Sequence edits in a minibinder for a DUF4145 protein

The target is a DUF4145 domain-containing protein from an unclassified Mesorhizobium.

Target sequence: MATLPGTQTTQITSGLRDAPVEGDYTPKFRKTKFKCPRCPVIAAQTWTVPYKKEHKQFNQKLVALDEQISDLGISQCVACGGRSLWFEGTLVYPSQSGDHPIPQDLPPQLQKDFEEAAAVAAASPRAAAALLRMCIEGLCKFAAQKDNFNDAVYELEKQGVPTQITVAMDVVRMTGNEALHASRLYGTDDATTVSILFRLANSIVQWAITDKKQLEGLVAEIGSERFAKNAAARQRNAEKAARAGS

Starting binder sequence: MKKLEVTIKSDLKKLPKSLLLRIIASGYKGELGSEEEAKKIVKKIFSKSSKENVIDFIEKNFGFKEIKQ

Here is the predicted structure of the unmutated complex.
């Protein structure tokens, strides 16, 4: 067997007998190449870091984050030019869209709270939970056409909202009786709570808005004329029955 | 070659006020005690401040420079 020349004659030369190990392109703080969080490309990333402003010349040099500078960092993708924000080594903007996709049919007036919650979920679960409860309240009121959250939930239950959603709503109602109106921060809100609230919001949008729109669109595509002919026939049959005058 | 000052106001606008306050607290935690104490103090100081004012504070007191790779 021919021996490969290696940079490390011990272990790494052994690793070279296999196919080259694919680089780890997971996004990480200060890494110079990774899968861009903004576009589908694995690309070089440039970094911008904070320093405390100083009027002295020596302190205008870039200071490492360990000198009382915030752990905020900004990566910029060479391929798309998009910027991503990092705090305490964690990607905080954009949110990982695969974890909490924004529902397409979420009413526009609720989208800011949902987007902010998604953006902050990893860094501040309490803030994300508060925003999501506000979003869920607004969503339920919109879907049920009620001004009061409890009335809205009751109306959705009458409309046959799936049991899984009603159980999750009960959990939300018990822990956040005032929270949805007051936008309060609760110390017990954690990543688990945030995950539940995101899933609840998405499930309500899917059931109350998206599924209804898809059914209405399907009916329109299949044949509104055919449905109109059937409705006219039913109307004529009902009129005949009424005239028979038992 | 020469590192350039970077303006990030538009990037900061994408973050919620609560996270902006955590960024400030992180930058001052050595001066304000523990990380938890810094969070409480910063939240009190900026409790009535607009998000725009918090962003202005960050831009006034922190600089941002591109680093060489």
């Amino acid at each position: 067997m021919a021996t490969l020349p290696g940079t490390q004659t011990t272990q790494i030369t052994s690793g070279l007998r296999d196919a080259p190990v694919e680089g780890d392109y997971t996004p990480k703080f200060r890494k110079t190449k990774f899968k861009c969080p903004r576009c589908p490309v694995i690309a070089a990333q440039t970094w911008t870091v904070p320093y405390k402003k100083e009027h002295k010349q020596f302190n205008q040099k870039l200071v490492a984050l360990d000198e009382q500078i915030s752990d905020l960092g900004i990566s910029q993708c060479v391929a798309c030019g998009g910027r991503s924000l990092w705090f305490e080594g964690t990607l905080v903007y954009p949110s990982q869209s695969g974890d909490h996709p924004i529902p397409q049919d979420l009413p526009p007036q609720l989208q800011k709270d949902f987007e902010e919650a998604a953006a902050v979920a990893a860094a501040s679960p309490r803030a994300a939970a508060a925003l999501l409860r506000m979003c869920i309240e607004g969503l339920c009121k919109f879907a049920a056409q009620k001004d009061n959250f409890n009335d809205a939930v009751y109306e959705l239950e009458k409309q046959g909202v799936p049991t899984q959603i009603t159980v999750a709503m009960d959990v939300v109602r018990m822990t956040g009786n005032e929270a949805l109106h007051a936008s309060r921060l609760y110390g017990t809100d954690d990543a688990t709570t945030v995950s539940i609230l995101f899933r609840l919001a998405n499930s309500i949008v899917q059931w109350a808005i998206t599924d209804k729109k898809q059914l209405e669109g399907l009916v329109a595509e299949i044949g509104s004329e055919r449905f109109a002919k059937n409705a006219a026939a039913r109307q004529r049959n009902a009129e005949k029955a009424a005239r028979a005058g038992s | 070659m020469k590192k350039l000052e970077v303006t990030i106001k538009s990037d900061l606008k994408k973050l919620p006020k609560s996270l902006l306050l955590r960024i400030i607290a992180s930058g001052y935690k050595g001066e304000l005690g523990s990380e938890e104490e810094a969070k409480k103090i910063v939240k009190k100081i900026f409790s009535k401040s607009s998000k725009e004012n918090v962003i202005d504070f960050i831009e006034k007191n922190f600089g941002f420079k591109e680093i060489k790779q």

All structures and outcomes here are computed predictions, and none comes from an experiment.

The first variant, S26R/F64Y, is strongly disfavored by the calculation. In the starting binder, S26 on helix 2 lies against target S70 and F87, while F64 on the strand rests on target P50 and L72. The variant cannot be placed reliably. Arginine may crowd the first site, or tyrosine's hydroxyl may suit the nonpolar second site poorly. The starting design remains the reference.

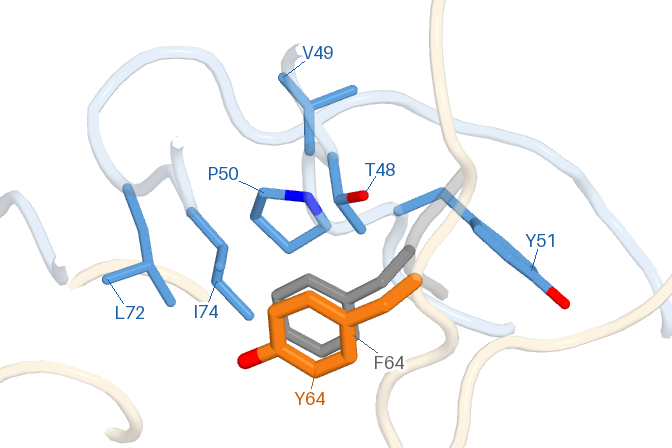
F64Y near target T48, P50, L72 and I74, with the old side chain gray, the new one orange and target residues blue. In every panel, a dashed line is a polar contact in that particular model; a bond that most other predictions lack is treated as absent in the text.

L15Q/Q69E brings a large predicted loss. Binder L15, in a loop, touches target L85, and Q69 at the C-terminus touches target T32. No dependable pose emerges. Losing a hydrophobic contact to a polar amide is a plausible cause, though the added terminal charge could contribute.

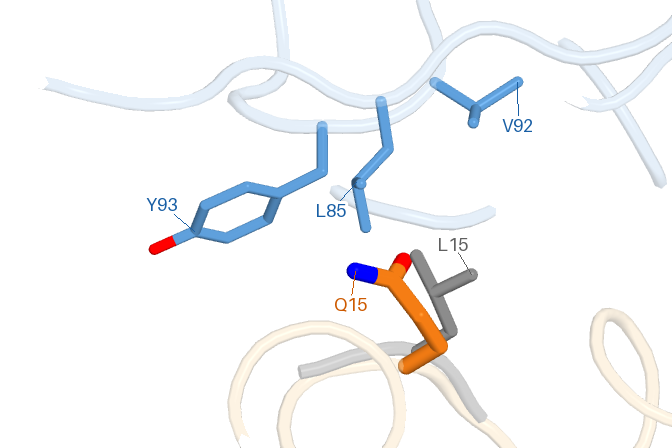
L15Q overlaid on the earlier pose, beside target L85, V92 and Y93.

L19I/E66R is predicted to bind worse. L19 on binder helix 2 sits against target F87 and V92, whereas E66 on the strand only grazes target T46, W47 and T48. The new pose is uncertain. Isoleucine branches closer to the backbone than leucine and may fit differently, but its effect cannot be separated from the charge reversal.

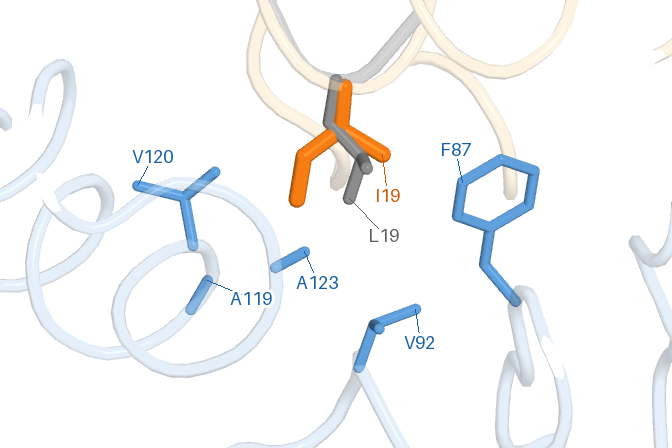
L19I overlaid on the earlier pose, near target F87 and V92.

K17Q/G63I is expected to enhance affinity. Binder position 17, on helix 2, has no lasting target contact with either residue. On the strand, I63 keeps glycine's backbone hydrogen bond to target Y51 and adds a side chain against target K53. Isoleucine also suits a strand better than flexible glycine, so G63I is the likelier contributor, although it is not isolated. Both edits enter the reference.

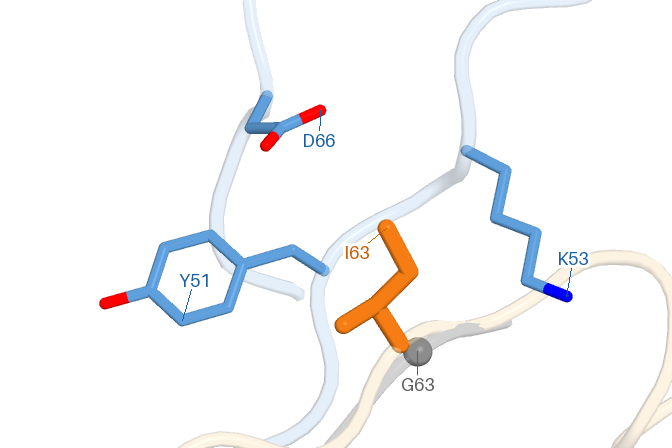
G63I beside target Y51 and K53.

I67L leaves predicted binding about the same. Both residues, on the binder strand, touch target R30, W47 and V49 and share a backbone hydrogen bond with W47. The site seems to accept either hydrophobic shape, and the reference keeps I67.

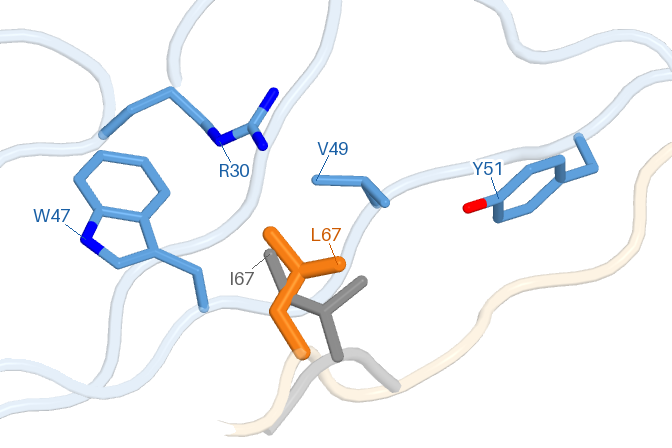
I67L among target R30, W47 and V49.

For F64Y alone, the predicted effect is negative. In the current reference, F64 reaches target T48, P50, L72 and I74. Tyrosine retains only P50, and the pose shifts. A hydroxyl needs room and a hydrogen-bond partner, which this largely nonpolar patch apparently fails to offer. This may also explain part of the first variant's loss.

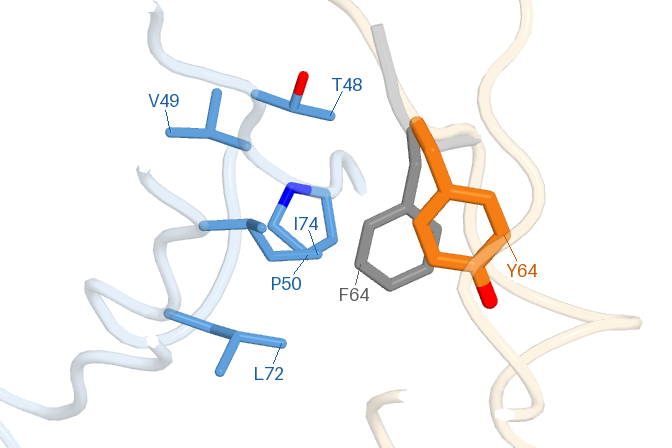
F64Y with target T48, P50, L72 and I74.

L15A/E31K is expected to reduce affinity sharply. Alanine in the binder loop no longer reaches target L85, and binder D11 loses contact with L85 too. On helix 2, the salt bridge from E31 to target K52 becomes a pairing of like charges, although K31 finds a new partner in target E54. Both the missing hydrophobic contact and the repulsion could matter.

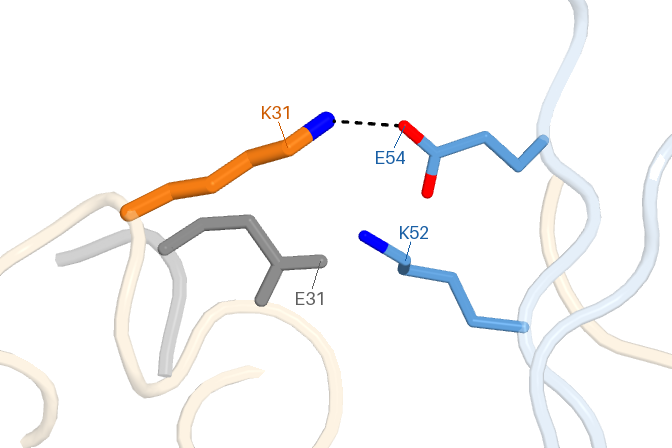
E31K near target K52 and E54, with the old binder overlaid on the new pose.

The calculation heavily disfavors D11Q/E35Q. D11 on binder helix 1 forms a salt bridge with target R83 and touches I74 and L85. Glutamine keeps only an uncharged contact with R83. On helix 3, E35Q removes a negative charge near target E88, which should ease repulsion, so the lost salt bridge is the more plausible cause.

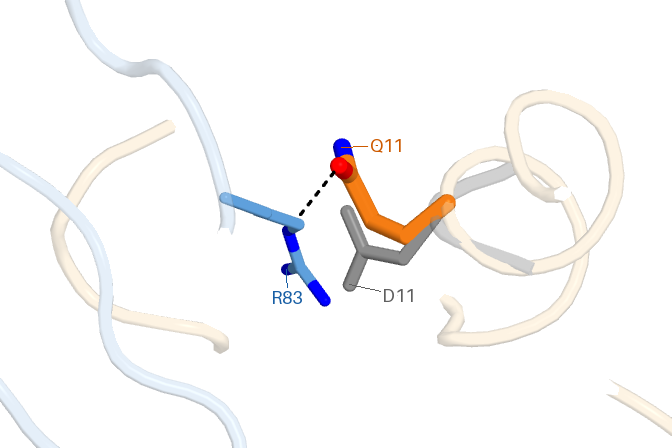
D11Q beside target R83, with the old binder overlaid on the new pose.

D11E/E66I gives a predicted loss. Glutamate preserves the salt bridge to target R83 and the contact with L85, but not that with I74. Binder I66, like E66, only brushes the target strand. The longer acid may fit less well, though the contacts do not settle which edit is responsible.

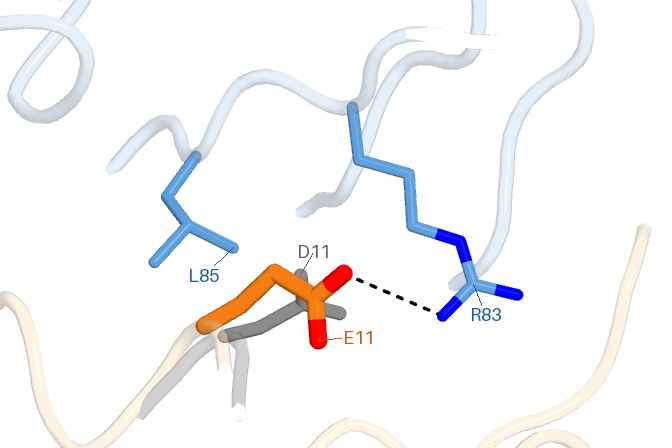
D11E near target R83 and L85, with the old binder overlaid on the new pose.

F62D is predicted to bind far worse. On the binder strand, F62 lies against target P50, K52 and I69, and with aspartate the complex has no reliable arrangement. A short, charged group presumably cannot replace the ring's nonpolar surface, even with a lysine nearby.

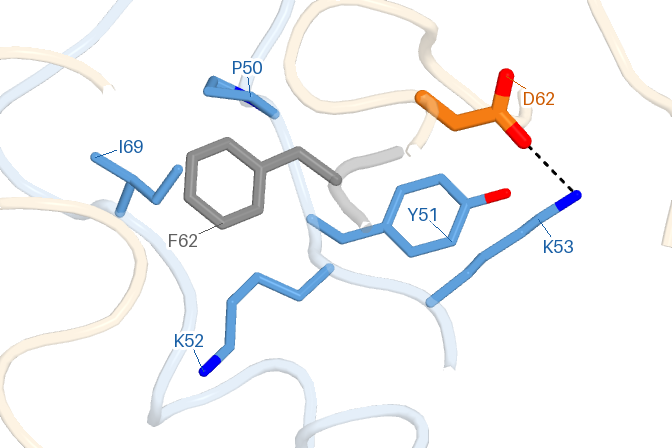
F62D near target P50, K52 and I69.

The predicted effect of R22M/E31D/N61H/I63E is negative. On binder helix 2, M22 still touches target F87 but gives up arginine's salt bridge to E88, while D31 maintains the bridge to target K52. H61, on helix 4, keeps its backbone bond to target K53, and E63 preserves isoleucine's contacts with target Y51 and K53. The missing bridge is the clearest change, but any of the edits may contribute.

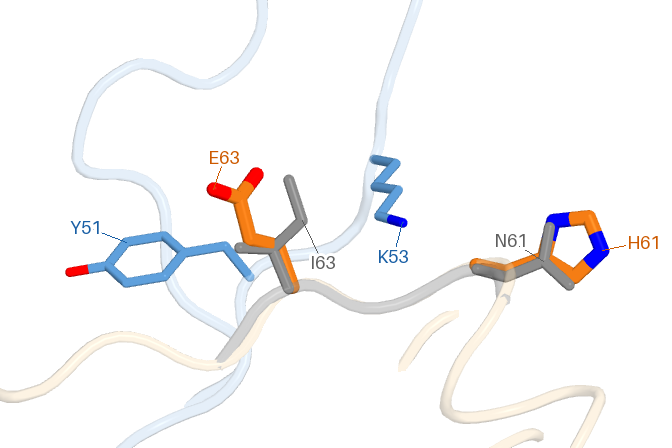
I63E and N61H beside target Y51 and K53, with the old binder overlaid on the new pose.

F62W is favored by the calculation. Tryptophan stays against target P50 and K52 but loses phenylalanine's contact with I69, so the contacts alone do not explain the gain. Its broader ring may cover the proline and the lysine's hydrocarbon stem better, which would also fit the result with aspartate. W62 joins the reference.

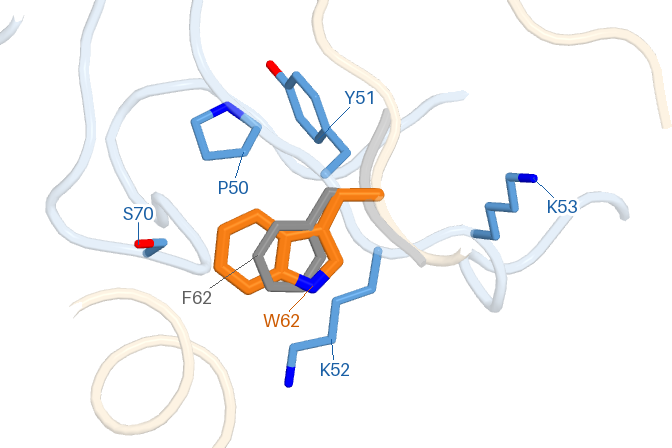
F62W near target P50 and K52, with the old binder overlaid on the new pose.

G27A/K48D/K65I/E66L yields a predicted gain. A27 on binder helix 2 keeps the backbone hydrogen bond to target K52 and adds contact with target I69. On the strand, I65 retains the backbone bond to target V49 and the contact with Y51, which binder I63 now also leans against. Binder L66 remains marginal to the interface, and loop position 48 stays clear of it. Added hydrophobic contact may explain the gain, though no edit is isolated. All four are carried forward.

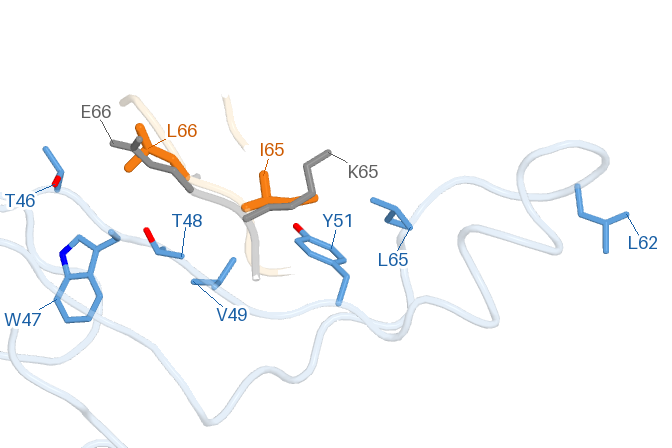
K65I and E66L along target T46 through V49 and Y51.

A27D/E59L/F64V/I65P is strongly disfavored in the prediction, and its pose cannot be trusted. Aspartate puts charge where binder A27 meets target I69, and valine removes the ring of F64. Proline lacks the amide hydrogen used in strand pairing, so it could disrupt the bond to target V49. E59, on binder helix 4, bonds to target K53 through backbone, making its replacement harder to interpret.

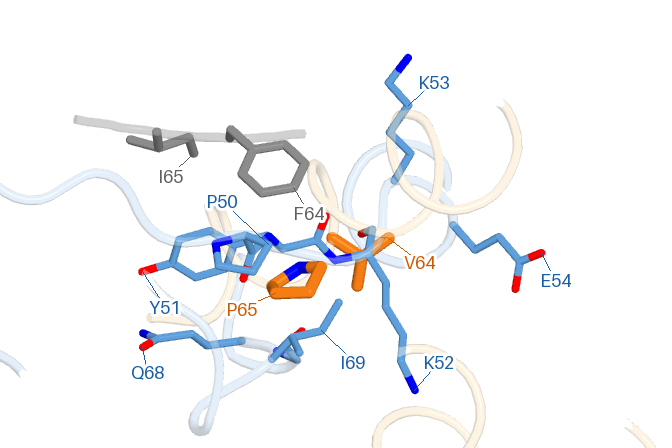
F64V and I65P overlaid on the earlier pose, near target P50, Y51 and I69.

K3Y makes no appreciable difference to predicted affinity. Lysine in the binder's N-terminal loop has no stable target partner, while tyrosine reaches target L65. This peripheral contact apparently adds little, and the edit is not kept.

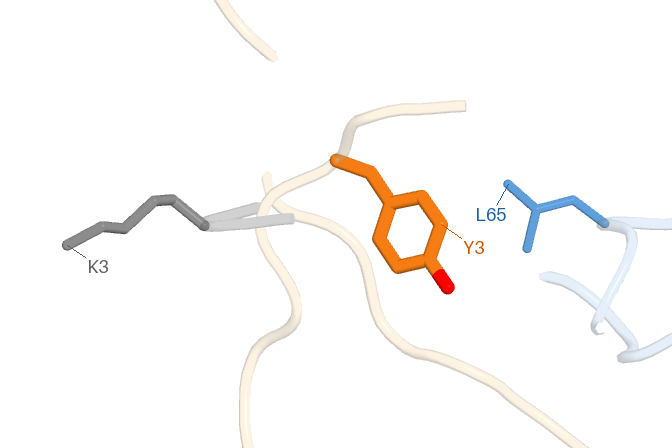
K3Y beside target L65, with the old binder overlaid on the new pose.

D11Q/R22Y/I63K/L66F produces a large predicted loss. The salt bridges to target R83 and E88 disappear, as does the backbone bond from position 63 to target Y51. The binder moves to another site, where Q11 meets target V219, Y22 meets R234, K63 pairs with D211, and F66 touches L218 and I222. These new contacts apparently do not compensate for the original interface.

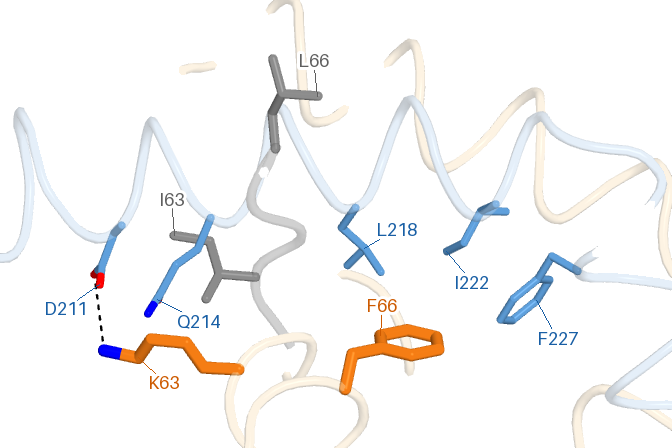
I63K and L66F near target D211, L218 and I222, with the old binder overlaid on the new pose.

The best design overall carries K17Q/G27A/K48D/F62W/G63I/K65I/E66L. It is predicted to bind far better than the starting design, and its interface is modelled with confidence.

Final binder sequence: MKKLEVTIKSDLKKLPQSLLLRIIASAYKGELGSEEEAKKIVKKIFSDSSKENVIDFIEKNWIFILIKQ

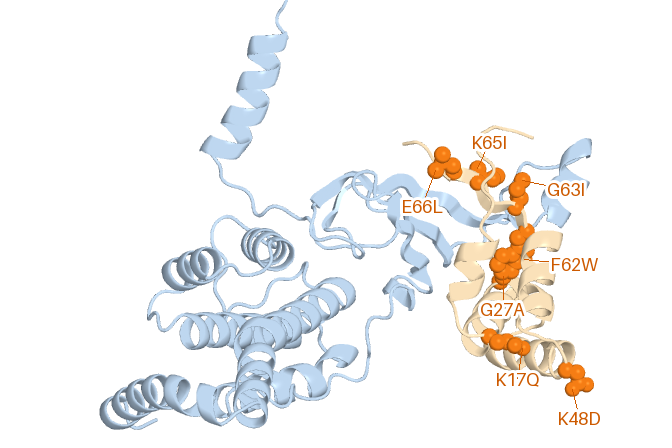
The final complex, with the target pale blue, the binder pale orange and side chains that differ from the start as orange spheres.

For this target, the predictions favor a binder strand that pairs through its backbone with target W47, V49 and Y51 and carries hydrophobic side chains. The clearest preferences, each from single edits, are tryptophan at binder position 62, against target K52, and phenylalanine at 64, against P50, L72 and I74. Position 67 accepts isoleucine or leucine. Isoleucines at 63 and 65, beside target Y51, and alanine at 27, beside target I69, have support only in combination with other edits.

Combined edits also suggest keeping binder L15 and L19 against the hydrophobic surface of target L85, F87 and V92, along with the salt bridges from binder D11, R22 and E31 to target R83, E88 and K52, respectively. The predictions argue against aspartate at 62 and tyrosine at 64 and, less directly, against proline in the pairing strand, small or polar residues at 15, and removing or reversing those paired charges.